Engineer: The target is the Replication protein A 14 kDa subunit from Phlebobranchia: MDEVYLQPRPRITASMMKQNVGSCVTMMGIVNSGKISSDGSSFQMSVGEDKEIPVLLSSPLNEVLDDVVEVTGTIDEQCNLHCVIYRKLESTVPFDIEAYNTAVQMTHKYPNLCTYQE

The starting minibinder is: MDELFKAFKMLIKLYEYYGLNMKDVIKMLGKVLPHMKFIGKFDKFKKEFYKEAKKIKDKEFRKQVEKLLDKIDKLQ

The predicted pose of the binder on its target:
């Protein structure tokens, strides 16, 4: 291996946001289409556990967001997610955010269980 | 066990239905499955994990998941 790629940003759940302030992370959520700011610079997304978080954009939205999104960005001390990049996901199948959150929490619970050979 | 198995099924859906990168999903499975092995849940429900993996439509993803299940099965 001539070069080691930086690890992709860790996926976190809403319950992990406070301990990741200042860190760049990836979160998934369901856009609240009724809470997109008028200038397109922010939106709210449901992240499970009956929680909704603000996502702040450096450039106004130029597309409709109304379903599942994957957001990578940094968390500030008010638990806003400052979007670096997002990806809109197709959603013809119901997204089970709670099952996703369980899976993500498990990937963090035992971090010292080593990487298995590929 | 339903909750842990739901997490396994959800990770498969992330690739098949939500288009997450295969490498990323396999990495997440590689973190989740050893935990299930450690707490005894993998061995107890081994047949169900393999049955679910056989339902995967994408041949390459199915091979990667089955390969990972085989590695987990061999853990002490």
């Amino acid at each position: 291996m001539d070069e080691v790629y930086l690890q992709p940003r860790p996926r976190i759940t809403a319950s992990m946001m406070k301990q990741n302030v200042g860190s760049c992370v990836t979160m998934m959520g369901i856009v609240n289409s009724g809470k997109i700011s008028s200038d397109g610079s922010s939106f709210q997304m449901s992240v499970g556990e009956d929680k909704e978080i603000p996502v702040l954009l450096s450039s106004p939205l130029n597309e409709v967001l109304d379903d599942v999104v994957e957001v990578t960005g940094t968390i500030d001390e008010q638990c806003n997610l400052h979007c670096v990049i997002y990806r809109k996901l197709e959603s013809t199948v119901p997204f089970d955010i709670e099952a996703y959150n369980t899976a993500v929490q498990m990937t963090h619970k035992y971090p010292n269980l080593c990487t298995y050979q590929e | 066990m339903d909750e842990l198995f739901k997490a396994f099924k959800m990770l498969i859906k992330l690739y098949e239905y939500y288009g997450l990168n295969m490498k990323d999903v396999i990495k997440m499975l590689g973190k989740v499955l050893p935990h299930m092995k450690f707490i005894g849940k993998f061995d107890k429900f081994k047949k169900e994990f393999y049955k679910e993996a056989k339902k995967i439509k994408d041949k390459e993803f199915r091979k990667q998941v089955e390969k990972l299940l085989d590695k987990i099965d061999k853990l002490q």

Analyst: All structures and outcomes here are computed predictions rather than measurements, and real binding may differ.

Engineer: What does the first round do, with glutamine in place of Tyr18 in the binder's first helix?

Analyst: Predicted affinity decreases. The tyrosine lies against target Leu89, Ser91 and Phe95 and hydrogen-bonds to the backbone from Val93 to Phe95. Glutamine bonds to Ser91 instead, probably a poor trade for the ring and its backbone bonds. The starting design stays the reference.

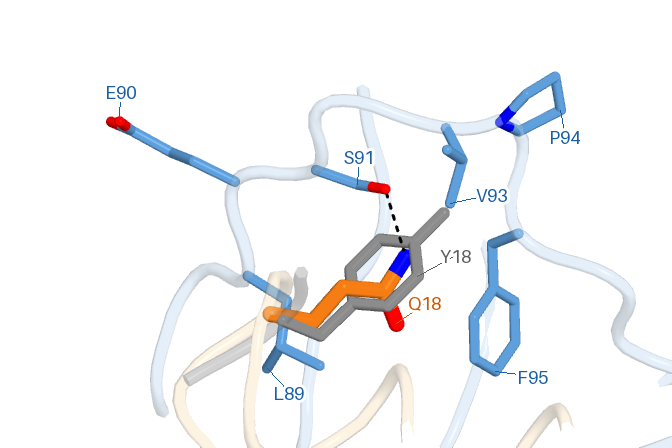
Glutamine (orange) in place of Tyr18 (gray), with target residues including Leu89, Ser91 and Phe95 in blue. Here and below, any dashes link polar atoms that lie close in one sampled model; the discussion ignores those that don't recur across predictions.

Engineer: And alanine in place of Leu4, proline in place of Tyr18 and leucine in place of Met28?

Analyst: Predicted affinity decreases sharply, and no reliable bound arrangement emerges. In the reference, binder Leu4 meets target Met106, and binder Met28 meets target Arg11 and Thr107. Proline removes the tyrosine's ring and hydroxyl, though any of these mutations could contribute.

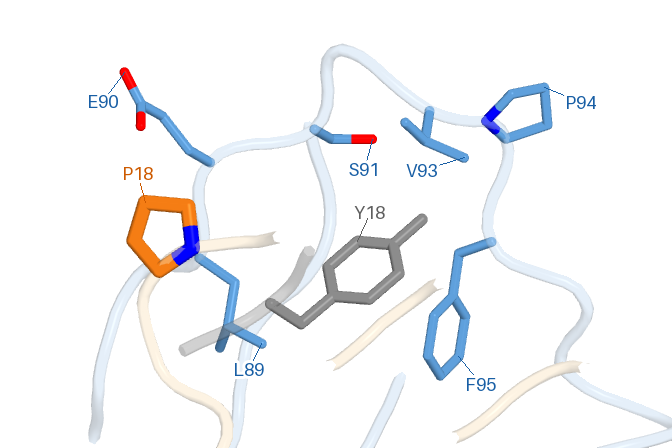
Proline in place of Tyr18, overlaid on the earlier pose beside target Leu89, Ser91 and Phe95.

Engineer: What about proline in place of Leu14, alone?

Analyst: There is a large decrease in predicted affinity, with the binder's placement uncertain. Leucine rests against the target's Met28 and Tyr100. Proline likely sacrifices that hydrophobic fit and distorts the first helix.

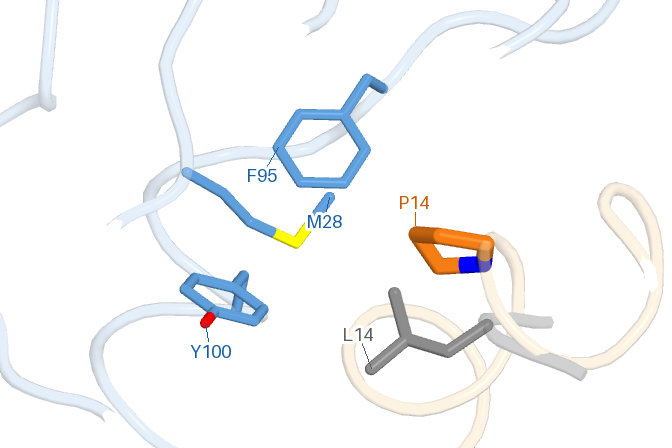
Proline in place of Leu14, overlaid on the earlier pose near target Met28, Phe95 and Tyr100.

Engineer: Take glycine in place of Leu14, alanine in place of Gly19 and histidine in place of Leu20.

Analyst: Predicted affinity decreases steeply, leaving no dependable contacts to read. Glycine removes the leucine side chain, while the other mutations alter the binder loop beside target Arg11 and Arg87. Their effects cannot be separated.

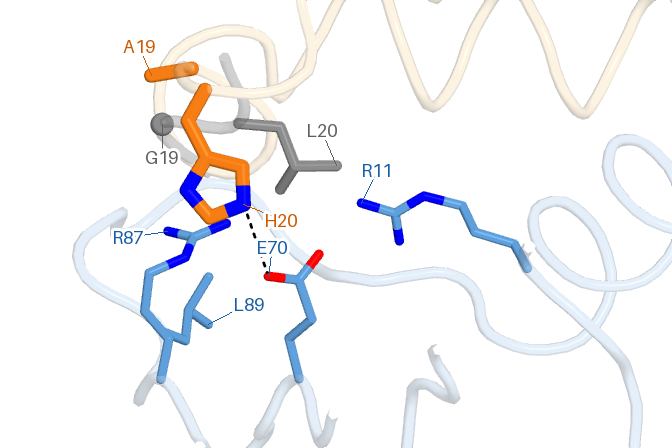
Histidine in place of Leu20 and alanine in place of Gly19, with target Arg11, Glu70, Arg87 and Leu89.

Engineer: In the second helix, how do proline in place of Lys23 and alanine in place of Lys31 fare?

Analyst: Predicted affinity increases, making this the reference. Pro23 reaches target Tyr116, where lysine had no lasting contact. Ala31 keeps target Thr107 and adds Met106, and binder Asp24 gains a salt bridge to target Arg11. Perhaps the smaller side chains let the helix settle closer, but neither mutation is isolated.

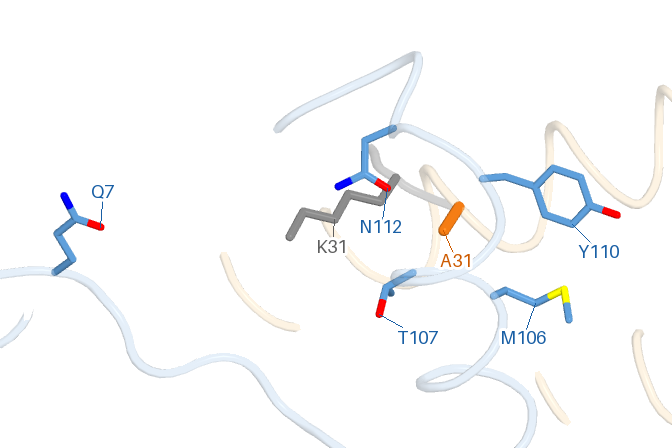
Alanine in place of Lys31, with target Met106, Thr107 and Tyr110.

Engineer: What follows from methionine in place of Leu11, glutamine in place of Met28 and glutamine in place of Ile72?

Analyst: A large decrease in predicted affinity, without a trustworthy docking position. Binder Leu11 and Met28 both cover target Ala103 in the reference, while Ile72 only grazes target Cys114. Polar glutamine at position 28 may suit that nonpolar patch poorly.

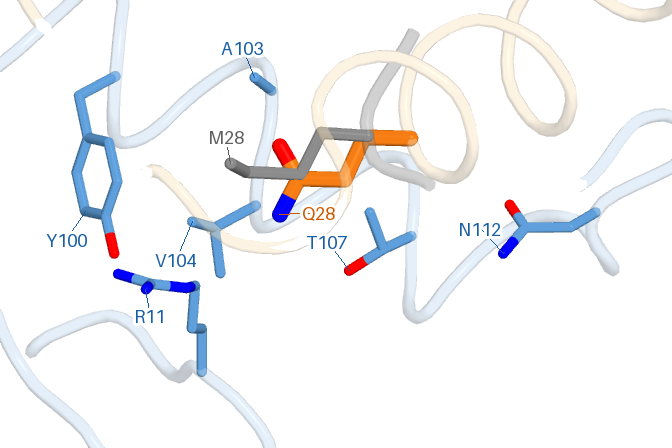
Glutamine in place of Met28, overlaid on the earlier pose near target Arg11, Ala103 and Thr107.

Engineer: How about methionine in place of Leu4, threonine in place of Leu14 and glutamate in place of Lys27?

Analyst: Predicted affinity decreases greatly. Met4 engages target Met106 more fully, and Glu27 gains a backbone hydrogen bond with target Asn112. But Thr14 only skims target Tyr100 and loses Phe95, which plausibly outweighs those gains.

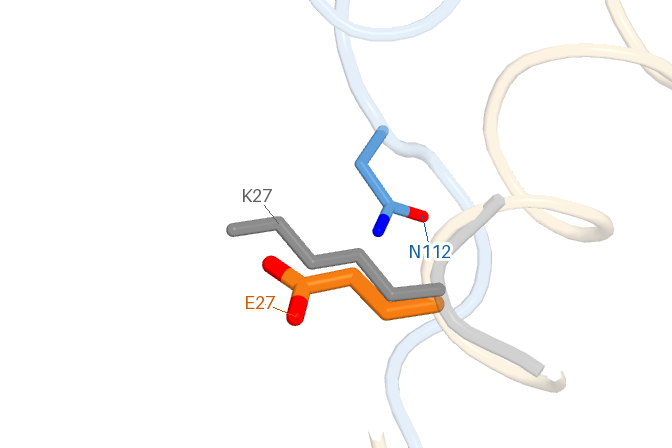
Glutamate in place of Lys27, beside target Asn112.

Engineer: And phenylalanine in place of Met10, glutamate in place of Gly19 and tyrosine in place of Lys71?

Analyst: This round decreases predicted affinity. Phe10 retains target Phe95, Asp96 and Ala99, and Tyr71 retains target Cys114. Glu19 loses glycine's backbone hydrogen bond to target Arg87, so the loop may need glycine's flexibility, though the other mutations could matter too.

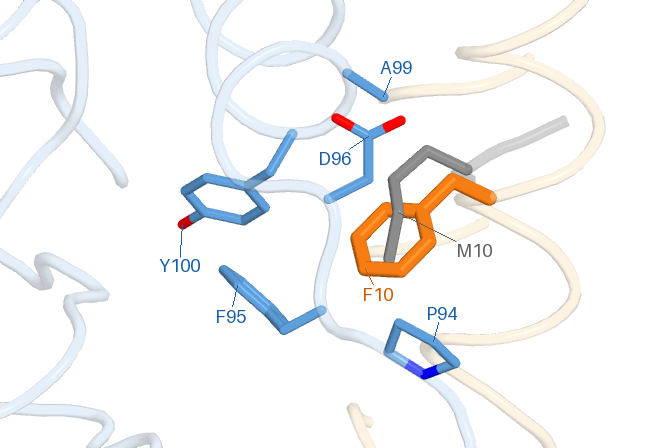
Phenylalanine in place of Met10, with target Phe95, Asp96 and Ala99.

Engineer: What happens with leucine in place of Tyr17 and tyrosine in place of Leu68?

Analyst: Predicted affinity decreases substantially. Position 17 still touches target Val93, while position 68, in the fourth helix, leaves target Cys114 and just brushes Leu113. These modest shifts do not explain so large a loss.

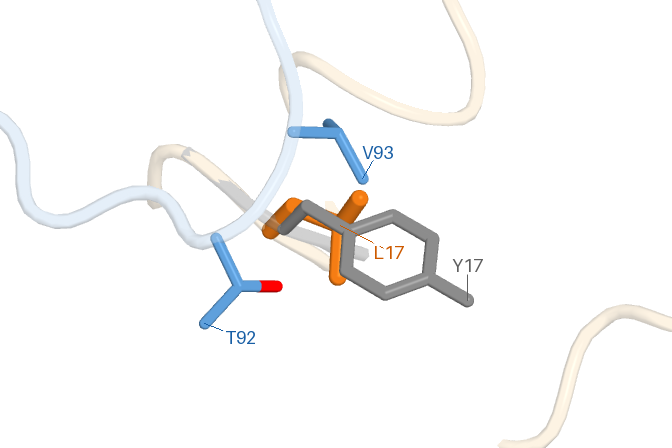
Leucine in place of Tyr17, beside target Thr92 and Val93.

Engineer: Consider leucine in place of Ile26, histidine in place of Lys27 and glutamate in place of His35.

Analyst: Together they increase predicted affinity and join the reference. Glu35 preserves histidine's contacts with target Met106 and Tyr110, including the hydrogen bond to Tyr110, and adds a salt bridge to Lys109. His27 settles against target Thr107, while position 26 lets go of target Tyr116. Charge pairing is a plausible contributor, though its share is unknown.

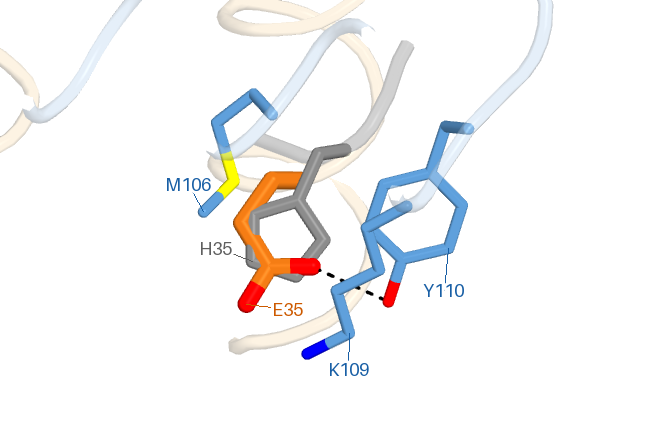
Glutamate in place of His35, with target Met106, Lys109 and Tyr110.

Engineer: What of valine in place of Met10, alanine in place of Tyr18 and glutamine in place of Gly30?

Analyst: Predicted affinity decreases. Val10 reaches only target Ala99, and Ala18 only target Leu89, without the tyrosine's hydrogen bonds. Position 30 stays marginal. Both shortened side chains abandon target Phe95, a likely cost.

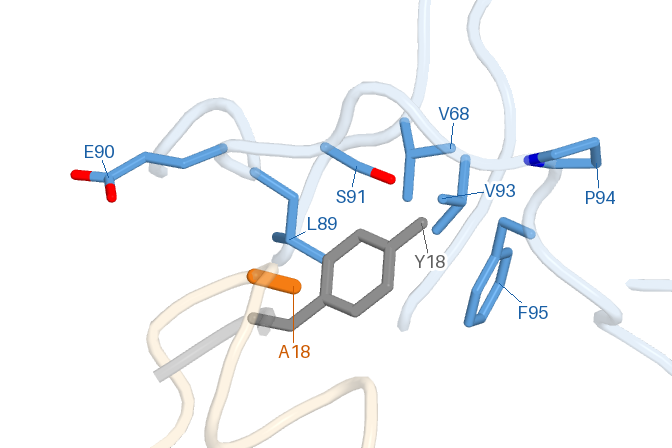
Alanine in place of Tyr18, with target Val68, Leu89, Val93 and Phe95.

Engineer: And glutamate in place of both Tyr17 and Asp24?

Analyst: The pair decreases predicted affinity. Glu24 keeps the salt bridge to target Arg11, and Glu17 still meets target Val93, although a charge probably suits valine less than a ring does. Nearby, binder Leu14 loses target Phe95, and binder Gly19 loses its bond to target Arg87.

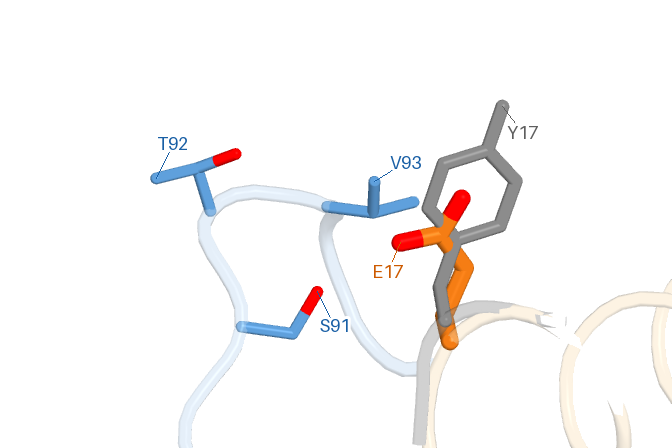
Glutamate in place of Tyr17, near target Ser91, Thr92 and Val93.

Engineer: How do asparagine in place of Met10 and leucine in place of Ala31 compare?

Analyst: Predicted affinity decreases sharply, and the binder cannot be placed reliably. Asparagine puts a short polar group where methionine covered target Phe95 and Ala99. Leucine may crowd target Met106 and Thr107, where alanine fitted. Either could be responsible.

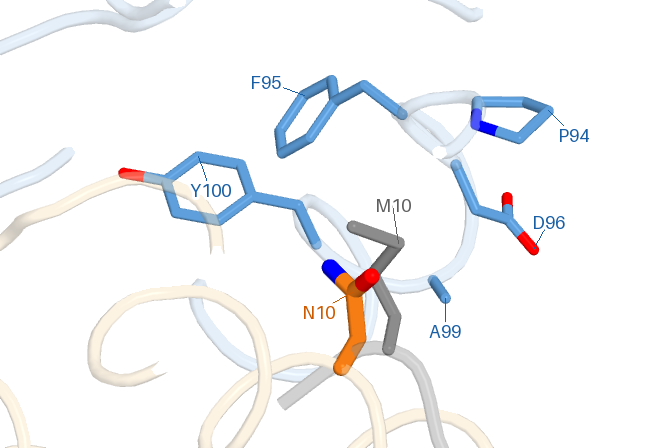
Asparagine in place of Met10, with target Phe95, Asp96 and Ala99.

Engineer: What does isoleucine in place of Lys13 do?

Analyst: It increases predicted affinity and is carried forward. Both side chains reach from the first helix to target Val93, so the benefit presumably comes from giving valine an uncharged, hydrophobic partner.

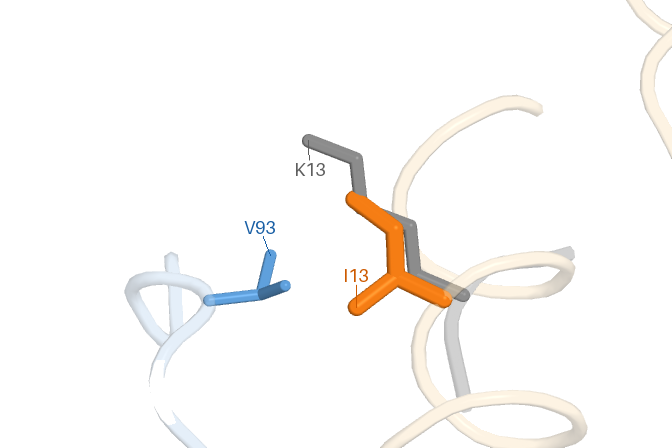
Isoleucine in place of Lys13, beside target Val93.

Engineer: Now take lysine in place of Leu14, valine in place of Leu20 and aspartate in place of Glu35.

Analyst: The decrease in predicted affinity is large, and the bound geometry is unclear. Both leucines touch the target's Met28 in the reference, and burying lysine there is probably costly. The shorter aspartate might also struggle to reach target Lys109.

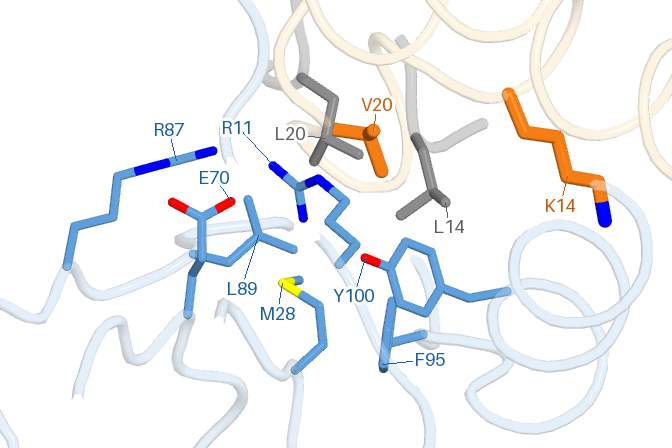
Valine in place of Leu20 and lysine in place of Leu14, with target Arg11, Met28, Phe95 and Tyr100.

Engineer: What about valine in place of Ile13, alanine in place of Leu20 and glutamine in place of Met28?

Analyst: Predicted affinity decreases steeply. Val13 holds on to target Val93, but Ala20 loses the leucine's packing against target Arg11 and Met28. Binder Gln28 loses target Tyr100 and only grazes Ala103 and Thr107. Thinner hydrophobic packing seems the likeliest cause.

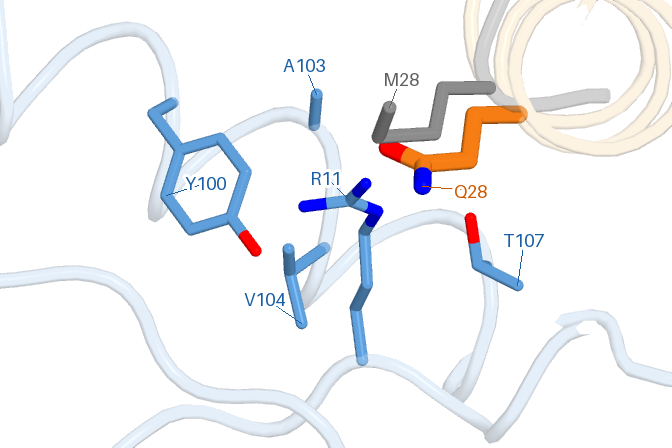
Glutamine in place of Met28, with target Arg11, Tyr100, Ala103 and Thr107.

Engineer: And asparagine in place of Gln64?

Analyst: Predicted affinity is essentially unchanged, so the reference stands. Neither amide makes a persistent target contact from this position in the fourth helix.

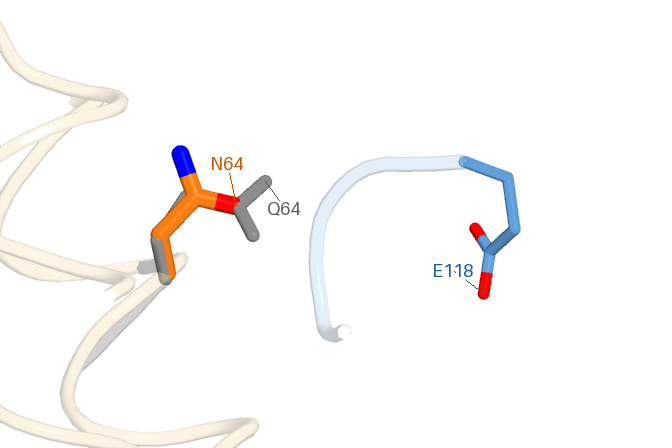
Asparagine in place of Gln64, with target Glu118.

Engineer: How does arginine in place of Leu20 fare?

Analyst: Predicted affinity decreases. Leucine tucks against target Arg11 and Met28, whereas arginine finds no stable partner. Lost packing and repulsion from target Arg11 are both plausible reasons.

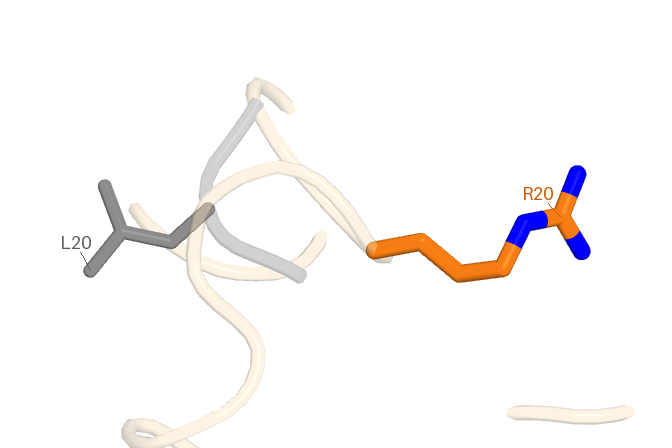
Arginine in place of Leu20, with the old binder overlaid on the new pose and no target residue close enough to draw.

Engineer: What comes of isoleucine in place of Pro34, arginine in place of Glu60 and asparagine in place of Gln64?

Analyst: Predicted affinity increases, and all three are kept. Ile34 lies against target Tyr110 and Leu113, where the reference's proline had no consistent contact. Positions 60 and 64 remain off the interface, and Asn64 alone was neutral. The added hydrophobic packing may help, but an effect of Arg60 cannot be excluded.

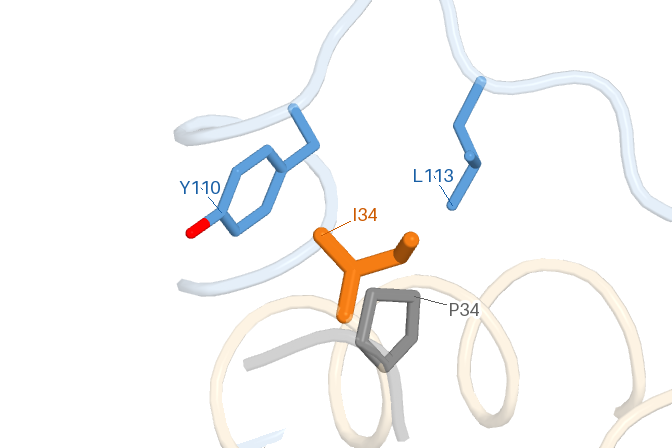
Isoleucine in place of Pro34, beside target Tyr110 and Leu113.

Engineer: Which design is best overall?

Analyst: That latest reference, with a confidently modelled interface and far higher predicted affinity than the start: MDELFKAFKMLIILYEYYGLNMPDVLHMLGAVLIEMKFIGKFDKFKKEFYKEAKKIKDKRFRKNVEKLLDKIDKLQ

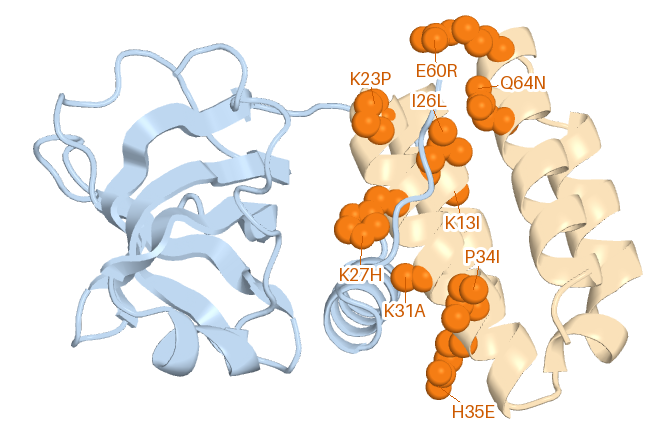
The whole final complex, with the target pale blue, the binder pale orange and side chains that differ from the start as orange spheres.

Engineer: So what does this target want from a binder?

Analyst: The predictions favor a hydrophobic face across two helices, supported by polar bonds. On the binder's first helix, Met10 and Leu14 cover the patch around target Phe95, Ala99 and Tyr100, while Ile13 and Tyr17 meet target Val93. Binder Tyr18 supplies a ring and hydrogen bonds to the target's backbone, and the following loop appears to prefer Gly19 and Leu20.

On the second helix, they favor methionine at 28 over target Ala103, a small residue at 31 and a hydrophobic one at 34. Acidic residues at 24 and 35 pair with target Arg11 and Lys109, respectively.

They disfavor proline at binder positions 14 and 18, losing the ring at 17 or 18, and shortening or adding polarity at 10, 14, 20 or 28. Single mutations support the preferences at 13, 14, 18 and 20, while the rest are inferred from combined mutations and modelled contacts.